Designing a nanobody against a bacterial nucleotidyl transferase domain protein

The target is a polymerase nucleotidyl transferase domain-containing protein from bacteria: MLYTSDTSRQIENIANLLADELNPERIILFGSYAWGVPAKDSDLDLLVIVPESDLKPTRRAIKAHRCLIGIPVAVDILVRTKAEVERAKTIPSSLIKKIVEKGKIIF

The starting binder is a nanobody of 114 residues: QVQLVESGGGLVQAEGSLRLSCLVSGDIFGSSFLGWYRQAPGKQREFVARINSTGGTHYADSVRGRFTISKDNSKKTLYLQMGSLQPEDTAVYYCRLVRYEDYWGQGTQVTVSS

Co-folded model of the target and the binder:
């Protein structure tokens, strides 16, 4: 997986911010930046795996986006618990299974 | 090829101290997330401490105030200074490095006797 140095620095910065805010077990890059050819305006697609959460997934995503206010890169964030990820891995064709198996670990 | 080699484990009495080291081979040390994890017999592997690529540190509640994570970029070495050790700190300690892939060391045993 090859990025420009500026793109790599932005991914690093985003991972630092998410790690500080969410204290995740893992953050995985997917989508065009992991599997394809990103366009200039492509979002960074991230799966954030946390040990547990009392929040609904949409509320988790809102919390994650708040720590990235002011970052000049568009990011699409999925936040899932470890239990949710393990369940999704049992489903053939699930997006989460593909992300865990083929994505690029950034945390 | 990236390899992580832990050292510094051993047997120590309660309230004692140890310093673990993790030597990283390869060129990816400086812009990586680095951390320590541990696994006690019959337990799941758990987070101990991490140092982010910008130098920020984070600790599990069970070790906060007793353990200090640090790194030396010139030596490509990650450290864990462990103080006030208790029997419940007994575990295999693993070094972890993340840079687009997840790298783990083989582990070093820490045994704290009462």
């Amino acid at each position: 997986m090859l990025y420009t140095s500026d793109t790599s620095r932005q991914i690093e910065n985003i991972a630092n911010l998410l790690a500080d805010e969410l204290n995740p077990e893992r953050i995985i890059l997917f989508g065009s930046y992991a599997w394809g050819v990103p366009a200039k305006d492509s979002d960074l697609d991230l799966l954030v795996i946390v040990p547990e959460s009392d929040l609904k997934p949409t509320r988790r995503a809102i919390k994650a986006h708040r720590c990235l206010i002011g970052i000049p890169v568009a990011v699409d964030i999925l936040v899932r618990t470890k239990a949710e990820v393990e369940r999704a891995k049992t489903i053939p064709s699930s997006l989460i299974k593909k992300i865990v198996e083929k994505g690029k670990i950034i945390f | 090829q990236v390899q992580l080699v832990e050292s510094g484990g051993g047997l120590v009495q309660a309230e004692g101290s140890l310093r673990l080291s993790c030597l990283v081979s390869g060129d990816i040390f400086g812009s990586s997330f680095l951390g320590w994890y541990r696994q006690a017999p019959g337990k799941q592997r758990e987070f101990v401490a991490r140092i982010n690529s910008t130098g920020g540190t984070h600790y599990a509640d069970s070790v906060r105030g007793r353990f200090t994570i640090s790194k030396d970029n010139s030596k490509k070495t990650l450290y864990l200074q462990m103080g006030s050790l208790q029997p419940e700190d007994t575990a295999v300690y693993y070094c972890r490095l993340v840079r687009y892939e997840d790298y783990w060391g083989q582990g070093t045993q820490v045994t704290v006797s009462s």

The target site spans a helical stretch from Ser8 to Asp20, strand residues Glu25, Arg26 and Lys104 to Phe107, and loop residues Tyr3, Asn23 and Pro24. Numbering is sequential along each chain and follows no antibody scheme. All structures and binding effects here are predicted, not measured. Each candidate alters the binder's CDR loops and is compared with the current lead, initially the starting design.

What does p.Arg50Ala do in CDR2? It is computed to be unfavorable and is dropped. A long, positive side chain shrinks to a methyl group, but neither version can be placed reliably on the target, so contacts offer no explanation.

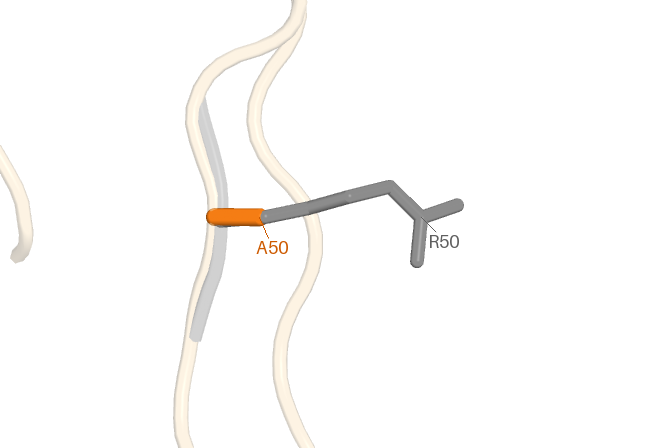
Close-up of p.Arg50Ala with the old binder laid onto the new pose, old side chain gray and new orange; target residues, otherwise blue, are too distant to draw. Each close-up shows one of several predicted models, with close polar atoms joined by dashes; a bond that most other predictions lack is treated as absent in the text.

How does p.Gly56Ser in CDR2 fare? It is expected to help, and this candidate becomes the current lead. The binder now has a credible placement, with Ser56 grazing target Asp20. A hydroxyl suits an acidic neighbor, though so faint a contact may not explain the gain.

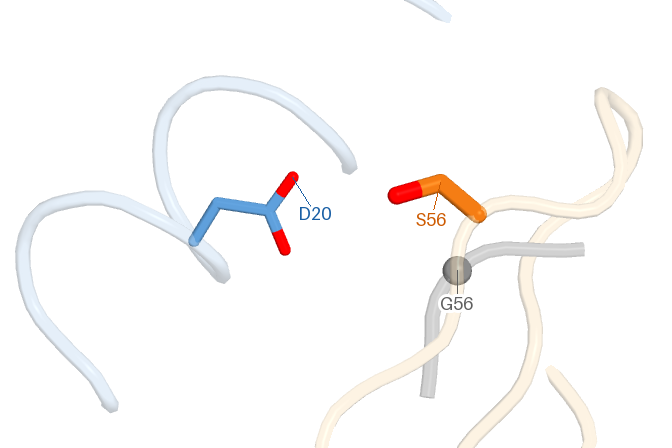
The p.Gly56Ser substitution beside target Asp20.

What follows from p.His58Lys in CDR2? The computed effect is about neutral, so histidine stays. Its hydrogen bond to target Asn23 gives way to a faint lysine contact with target Asp20. Binder Arg50 loses a hydrogen bond to the target's Ala19 backbone, while the binder's Ser53 backbone gains one to target Glu12, perhaps compensating.

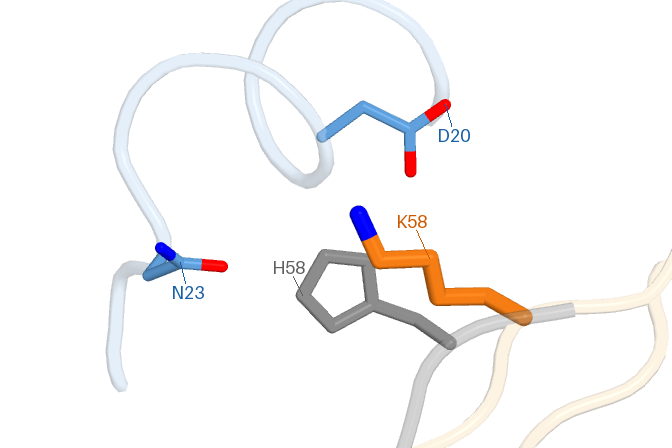
The p.His58Lys substitution with target Asp20 and Asn23.

What happens when p.Ser31His in CDR1 joins p.Tyr100Phe and p.Glu101Gly in CDR3? The combination is computed to be highly favorable, and all three enter the current lead. Where serine only brushed target Glu12, His31 lies against it and forms a hydrogen bond. Tyr100 rested on target Met1 and Lys104, whereas Phe100 nestles among target Tyr3, Ser8, Ile11, Lys104 and Ile106, a partly hydrophobic pocket. The backbone hydrogen bond with target Ile105 passes from Tyr100 to Gly101, whose glutamate predecessor scarcely reached that residue. This candidate alone cannot apportion the credit.

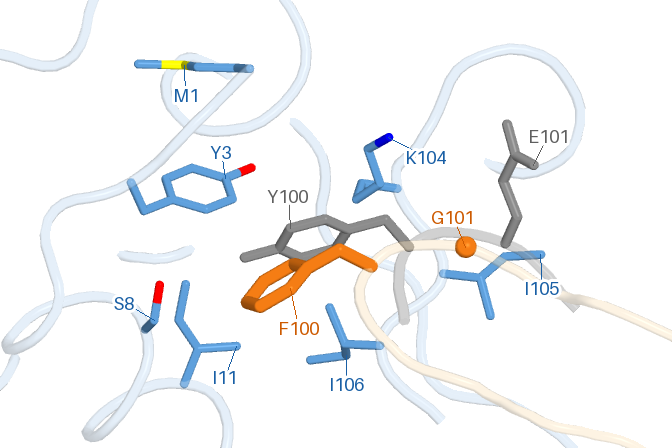
The p.Tyr100Phe and p.Glu101Gly substitutions among target Met1, Tyr3, Ser8, Ile11 and Lys104 to Ile106.

What is the effect of p.Gly101Lys in CDR3? It is expected to hurt badly. Lysine merely skims target Ile105, without glycine's backbone hydrogen bond. Binder His31 also lets go of target Glu12, and binder Phe100 of target Ser8. A side chain here may keep the loop from settling against the target strand.

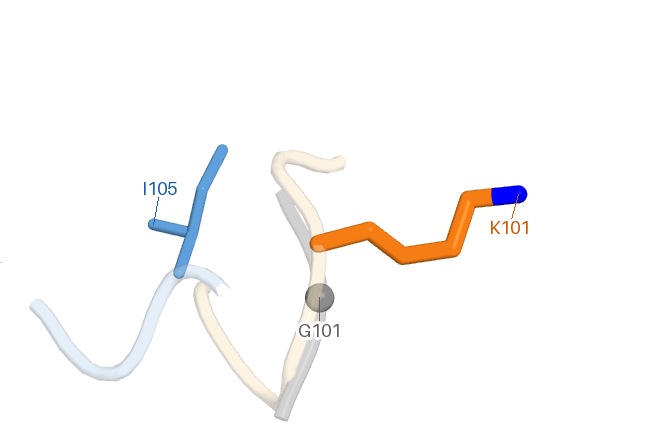
The p.Gly101Lys substitution next to target Ile105.

How does p.Phe33Val in CDR1 compare with the current lead? It is computed to be strongly unfavorable. Phe33 lies against target Ala15, Asn16 and Phe107, bridging helix and strand. With valine the binder has no dependable placement, plausibly because the small side chain cannot span that surface.

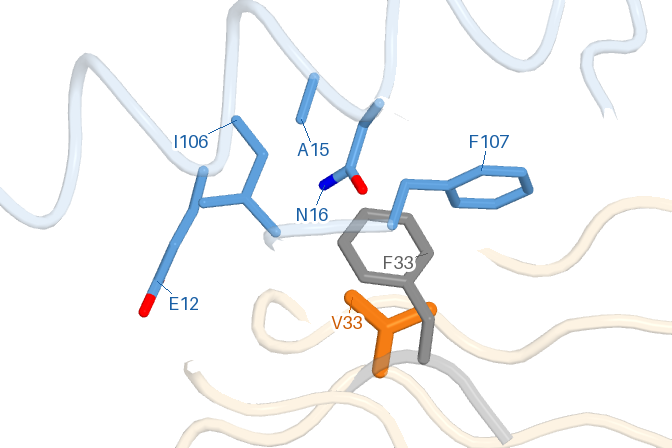
The p.Phe33Val substitution with target Glu12, Ala15, Asn16, Ile106 and Phe107.

And p.Phe33Gln at the same position? This is expected to hurt greatly. Glutamine hydrogen-bonds to target Asn16 and still meets Phe107, but gives up Ala15. Binder Asn52 gains contact with target Asn16 while losing its hydrogen bond to target Asp20, and binder His31 leaves target Glu12. A new polar bond apparently cannot replace the ring's broad nonpolar face.

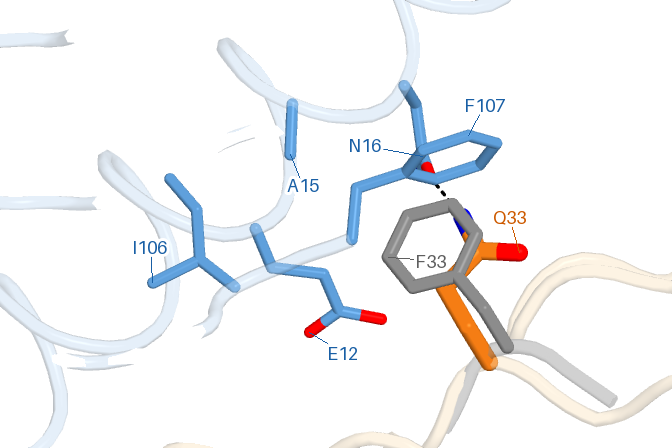
The p.Phe33Gln substitution near target Ala15, Asn16 and Phe107.

What comes of p.Phe100Ile in CDR3? The computed result is very unfavorable. The ring's snug fit dwindles to glancing contacts with target Ile11 and Lys104 to Ile106. Isoleucine is also hydrophobic, so the pocket seems to need the size and flat shape of a ring as well.

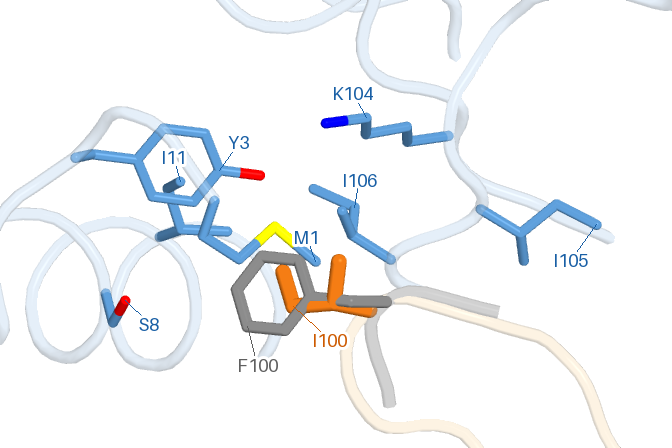
The p.Phe100Ile substitution among target Tyr3, Ser8, Ile11 and Lys104 to Ile106.

How do p.His58Tyr, p.Phe100Tyr and p.Gly101Glu perform together? They are expected to hurt severely. Tyr58 leans on target Asn23, which histidine only grazes in the current lead. However, Tyr100 makes just light contact with target Met1, Ser8, Lys104 and Ile105, and Glu101 lacks the backbone bond to Ile105. Restoring the starting CDR3 is a likely cause, though the effects are not separated.

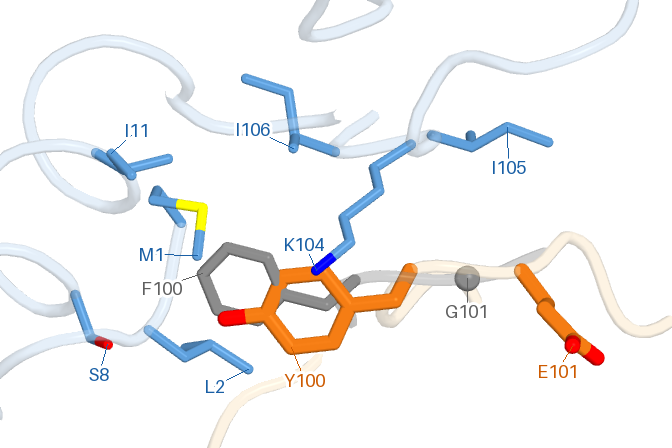
The p.Phe100Tyr and p.Gly101Glu substitutions with target Met1, Ser8, Ile11 and Lys104 to Ile106.

What about p.Gly101Met? This substitution is computed to be highly unfavorable. The backbone bond to target Ile105 becomes a passing touch. Binder Phe100 loses its fit against target Ser8 and Ile11, and binder Ser53 against target Glu12, although binder Ser56 gains a hydrogen bond to target Asp20. Since uncharged methionine suffers as lysine does, bulk or lost backbone freedom seems more to blame than charge.

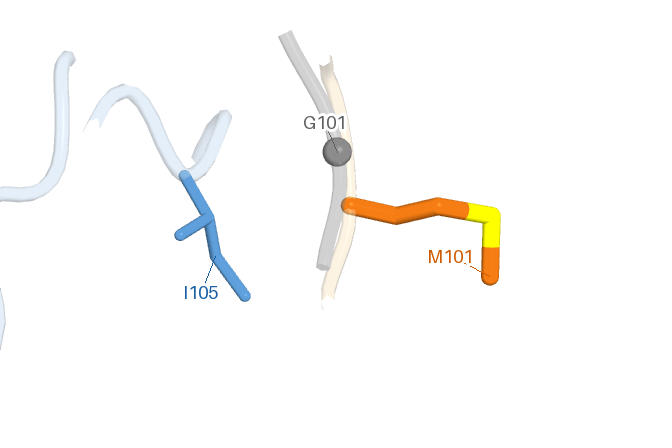
The p.Gly101Met substitution beside target Ile105.

Where does p.Asp102Asn in CDR3 leave the design? It is expected neither to help nor to hurt appreciably, and aspartate is kept. Asparagine still rests on target Ile105 but forfeits the salt bridge to target Arg26, suggesting that this charge pair adds little.

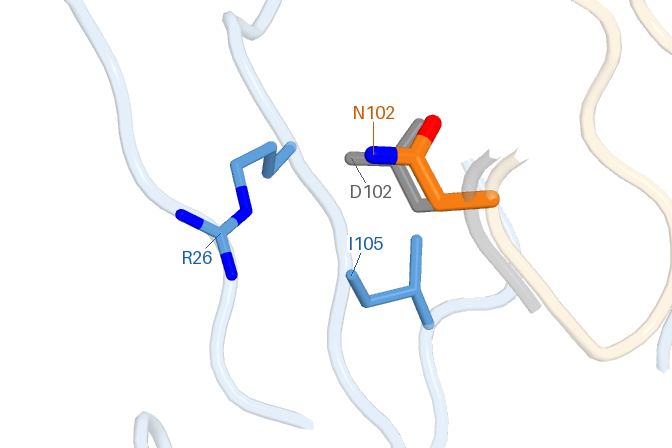
The p.Asp102Asn substitution with target Arg26 and Ile105.

What does p.Phe33His bring? It is expected to hurt a great deal. Histidine stays against target Phe107 but not Ala15 or Asn16, and binder His31 and Ser53 lose their hydrogen bonds to target Glu12. A smaller, more polar ring appears unable to hold the helix side of the site.

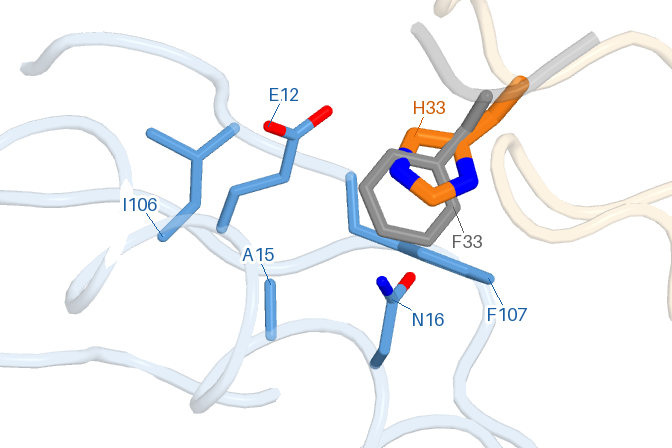
The p.Phe33His substitution near target Glu12, Ala15, Asn16 and Phe107.

How does the design respond to p.Arg99Tyr in CDR3? The substitution is computed to be favorable and joins the current lead. Arginine had no lasting contact, while tyrosine lightly meets target Ser8 and Arg9. Binder His31 now lies against target Arg9 and hydrogen-bonds to it, and binder Ser56 bonds to target Asp20. The benefit may be indirect, or may reflect removing a positive charge near Arg9.

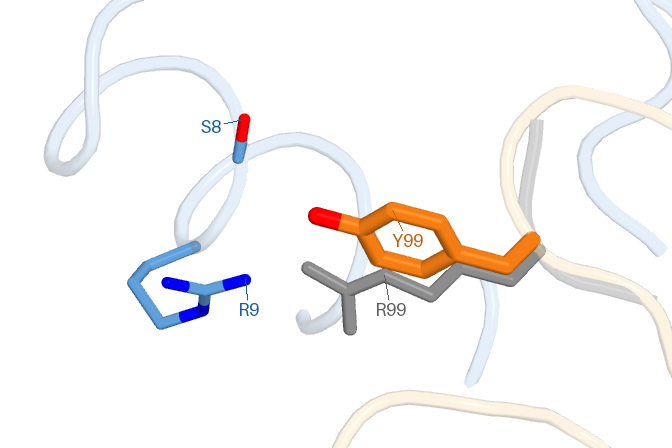
The p.Arg99Tyr substitution beside target Ser8 and Arg9.

What results from p.Ser53Thr in CDR2 with p.Phe100Gln and p.Gly101Ile? The set is computed to be strongly unfavorable. Thr53 preserves serine's hydrogen bonds to target Glu12 and Asn16 and adds a backbone bond to Asn16, while binder Arg96 gains a bond to the target's Glu25 backbone. But Gln100 retains only target Lys104, both substituted CDR3 positions lose their backbone bonds to target Ile105, and binder His31 loses its bonds to target Arg9 and Glu12. The CDR3 disruption probably outweighs the additions.

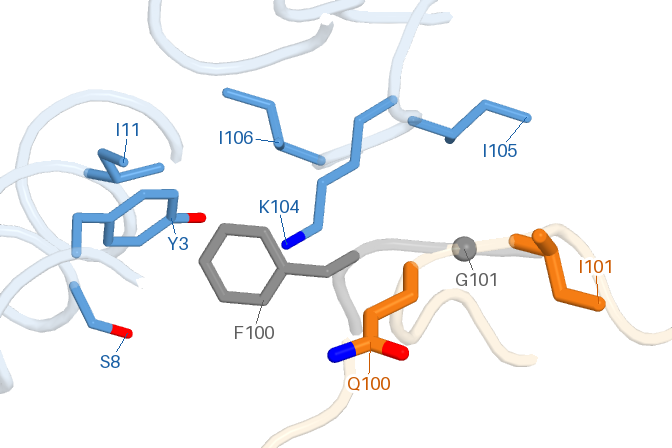
The p.Phe100Gln and p.Gly101Ile substitutions among target Tyr3, Ser8, Ile11 and Lys104 to Ile106.

How does a candidate with p.Thr54His and p.His58Gln in CDR2, plus p.Tyr99Met, fare? Together they are expected to hurt. His54 keeps threonine's contact with target Asn16 and adds hydrogen bonds to Asn16 and Asp20. The backbones of binder Ser53 and Phe100 gain bonds to target Asn16 and Lys104, respectively. Gln58 stays against target Asn23 without histidine's hydrogen bond, and Met99 brushes only target Arg9. Extra hydrogen bonds thus guarantee no gain, and the contacts single out no culprit.

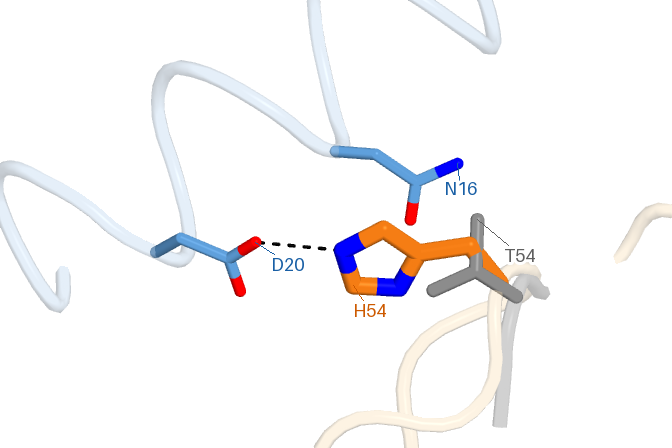
The p.Thr54His substitution with target Asn16 and Asp20.

What does p.Phe33Gln do now that the binder carries Tyr99? It is computed to be unfavorable. Glutamine again bonds to target Asn16 and keeps Phe107 while losing Ala15, and binder His31 loses its hydrogen bonds to target Arg9 and Glu12. This suggests that Phe33 helps position its CDR1 neighbor.

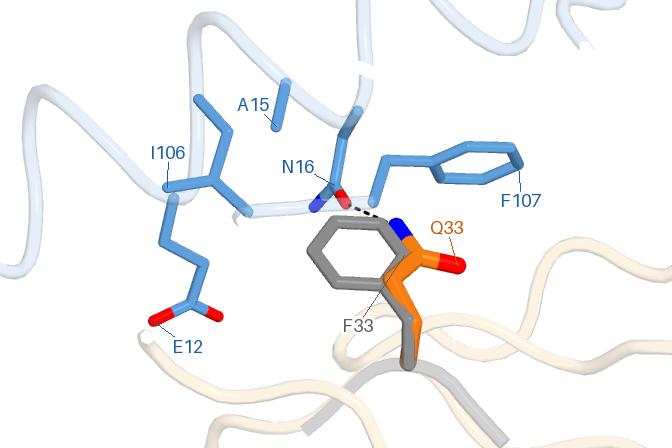
The p.Phe33Gln substitution amid target Glu12, Ala15, Asn16, Ile106 and Phe107.

What is the effect of p.Phe100Tyr alone? It is expected to hurt. Tyrosine keeps the contacts with target Tyr3, Ile11 and Ile106 and the backbone bond with Ile105, but no longer presses against Ser8 or Lys104. Binder His31 also loosens from target Arg9 and Glu12. The added hydroxyl seems to shift how the ring sits.

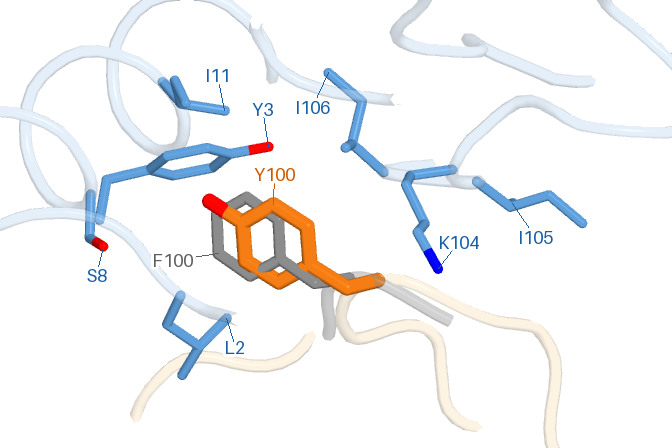
The p.Phe100Tyr substitution among target Tyr3, Ser8, Ile11 and Lys104 to Ile106.

The best design overall carries p.Ser31His, p.Gly56Ser, p.Arg99Tyr, p.Tyr100Phe and p.Glu101Gly. It has a confidently modelled interface and is computed to be far more favorable than the start: QVQLVESGGGLVQAEGSLRLSCLVSGDIFGHSFLGWYRQAPGKQREFVARINSTGSTHYADSVRGRFTISKDNSKKTLYLQMGSLQPEDTAVYYCRLVYFGDYWGQGTQVTVSS

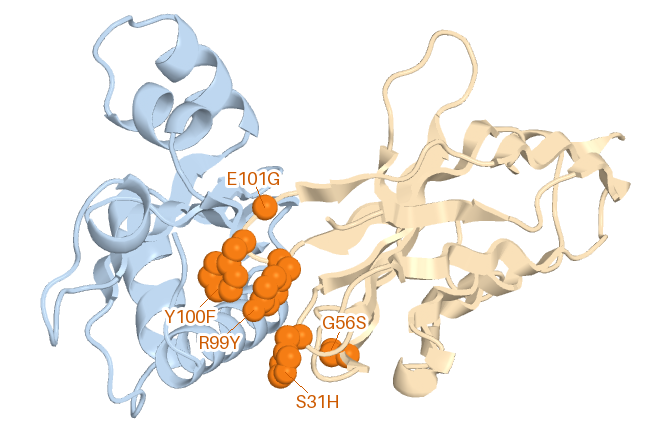
The final complex, with the target pale blue, the binder pale orange and side chains that differ from the start as orange spheres.

For this target, the predictions favor a binder anchored by phenyl rings: Phe33 across target Ala15, Asn16 and Phe107, and Phe100 in the pocket around target Tyr3, Ile11 and Ile106. They favor glycine at binder position 101, where the backbone pairs with target Ile105, alongside hydrophobic binder Val98 on the same strand. Tyrosine is preferred to arginine at binder position 99.

Around this core, the favored design uses polar side chains. Binder His31 bonds to target Arg9 and Glu12, binder Ser53 to target Glu12 and Asn16, binder Asn52 and Ser56 to target Asp20, and binder Arg50 and His58 to target Asn23. In the binder, lysine at 58 and asparagine at 102 appear tolerated where tried. The predictions argue against smaller or more polar residues at 33 or 100, even an added hydroxyl at 100, bulky side chains at 101 and, in the starting design, alanine at 50. They do not reward new hydrogen bonds gained at the expense of the rings' fit.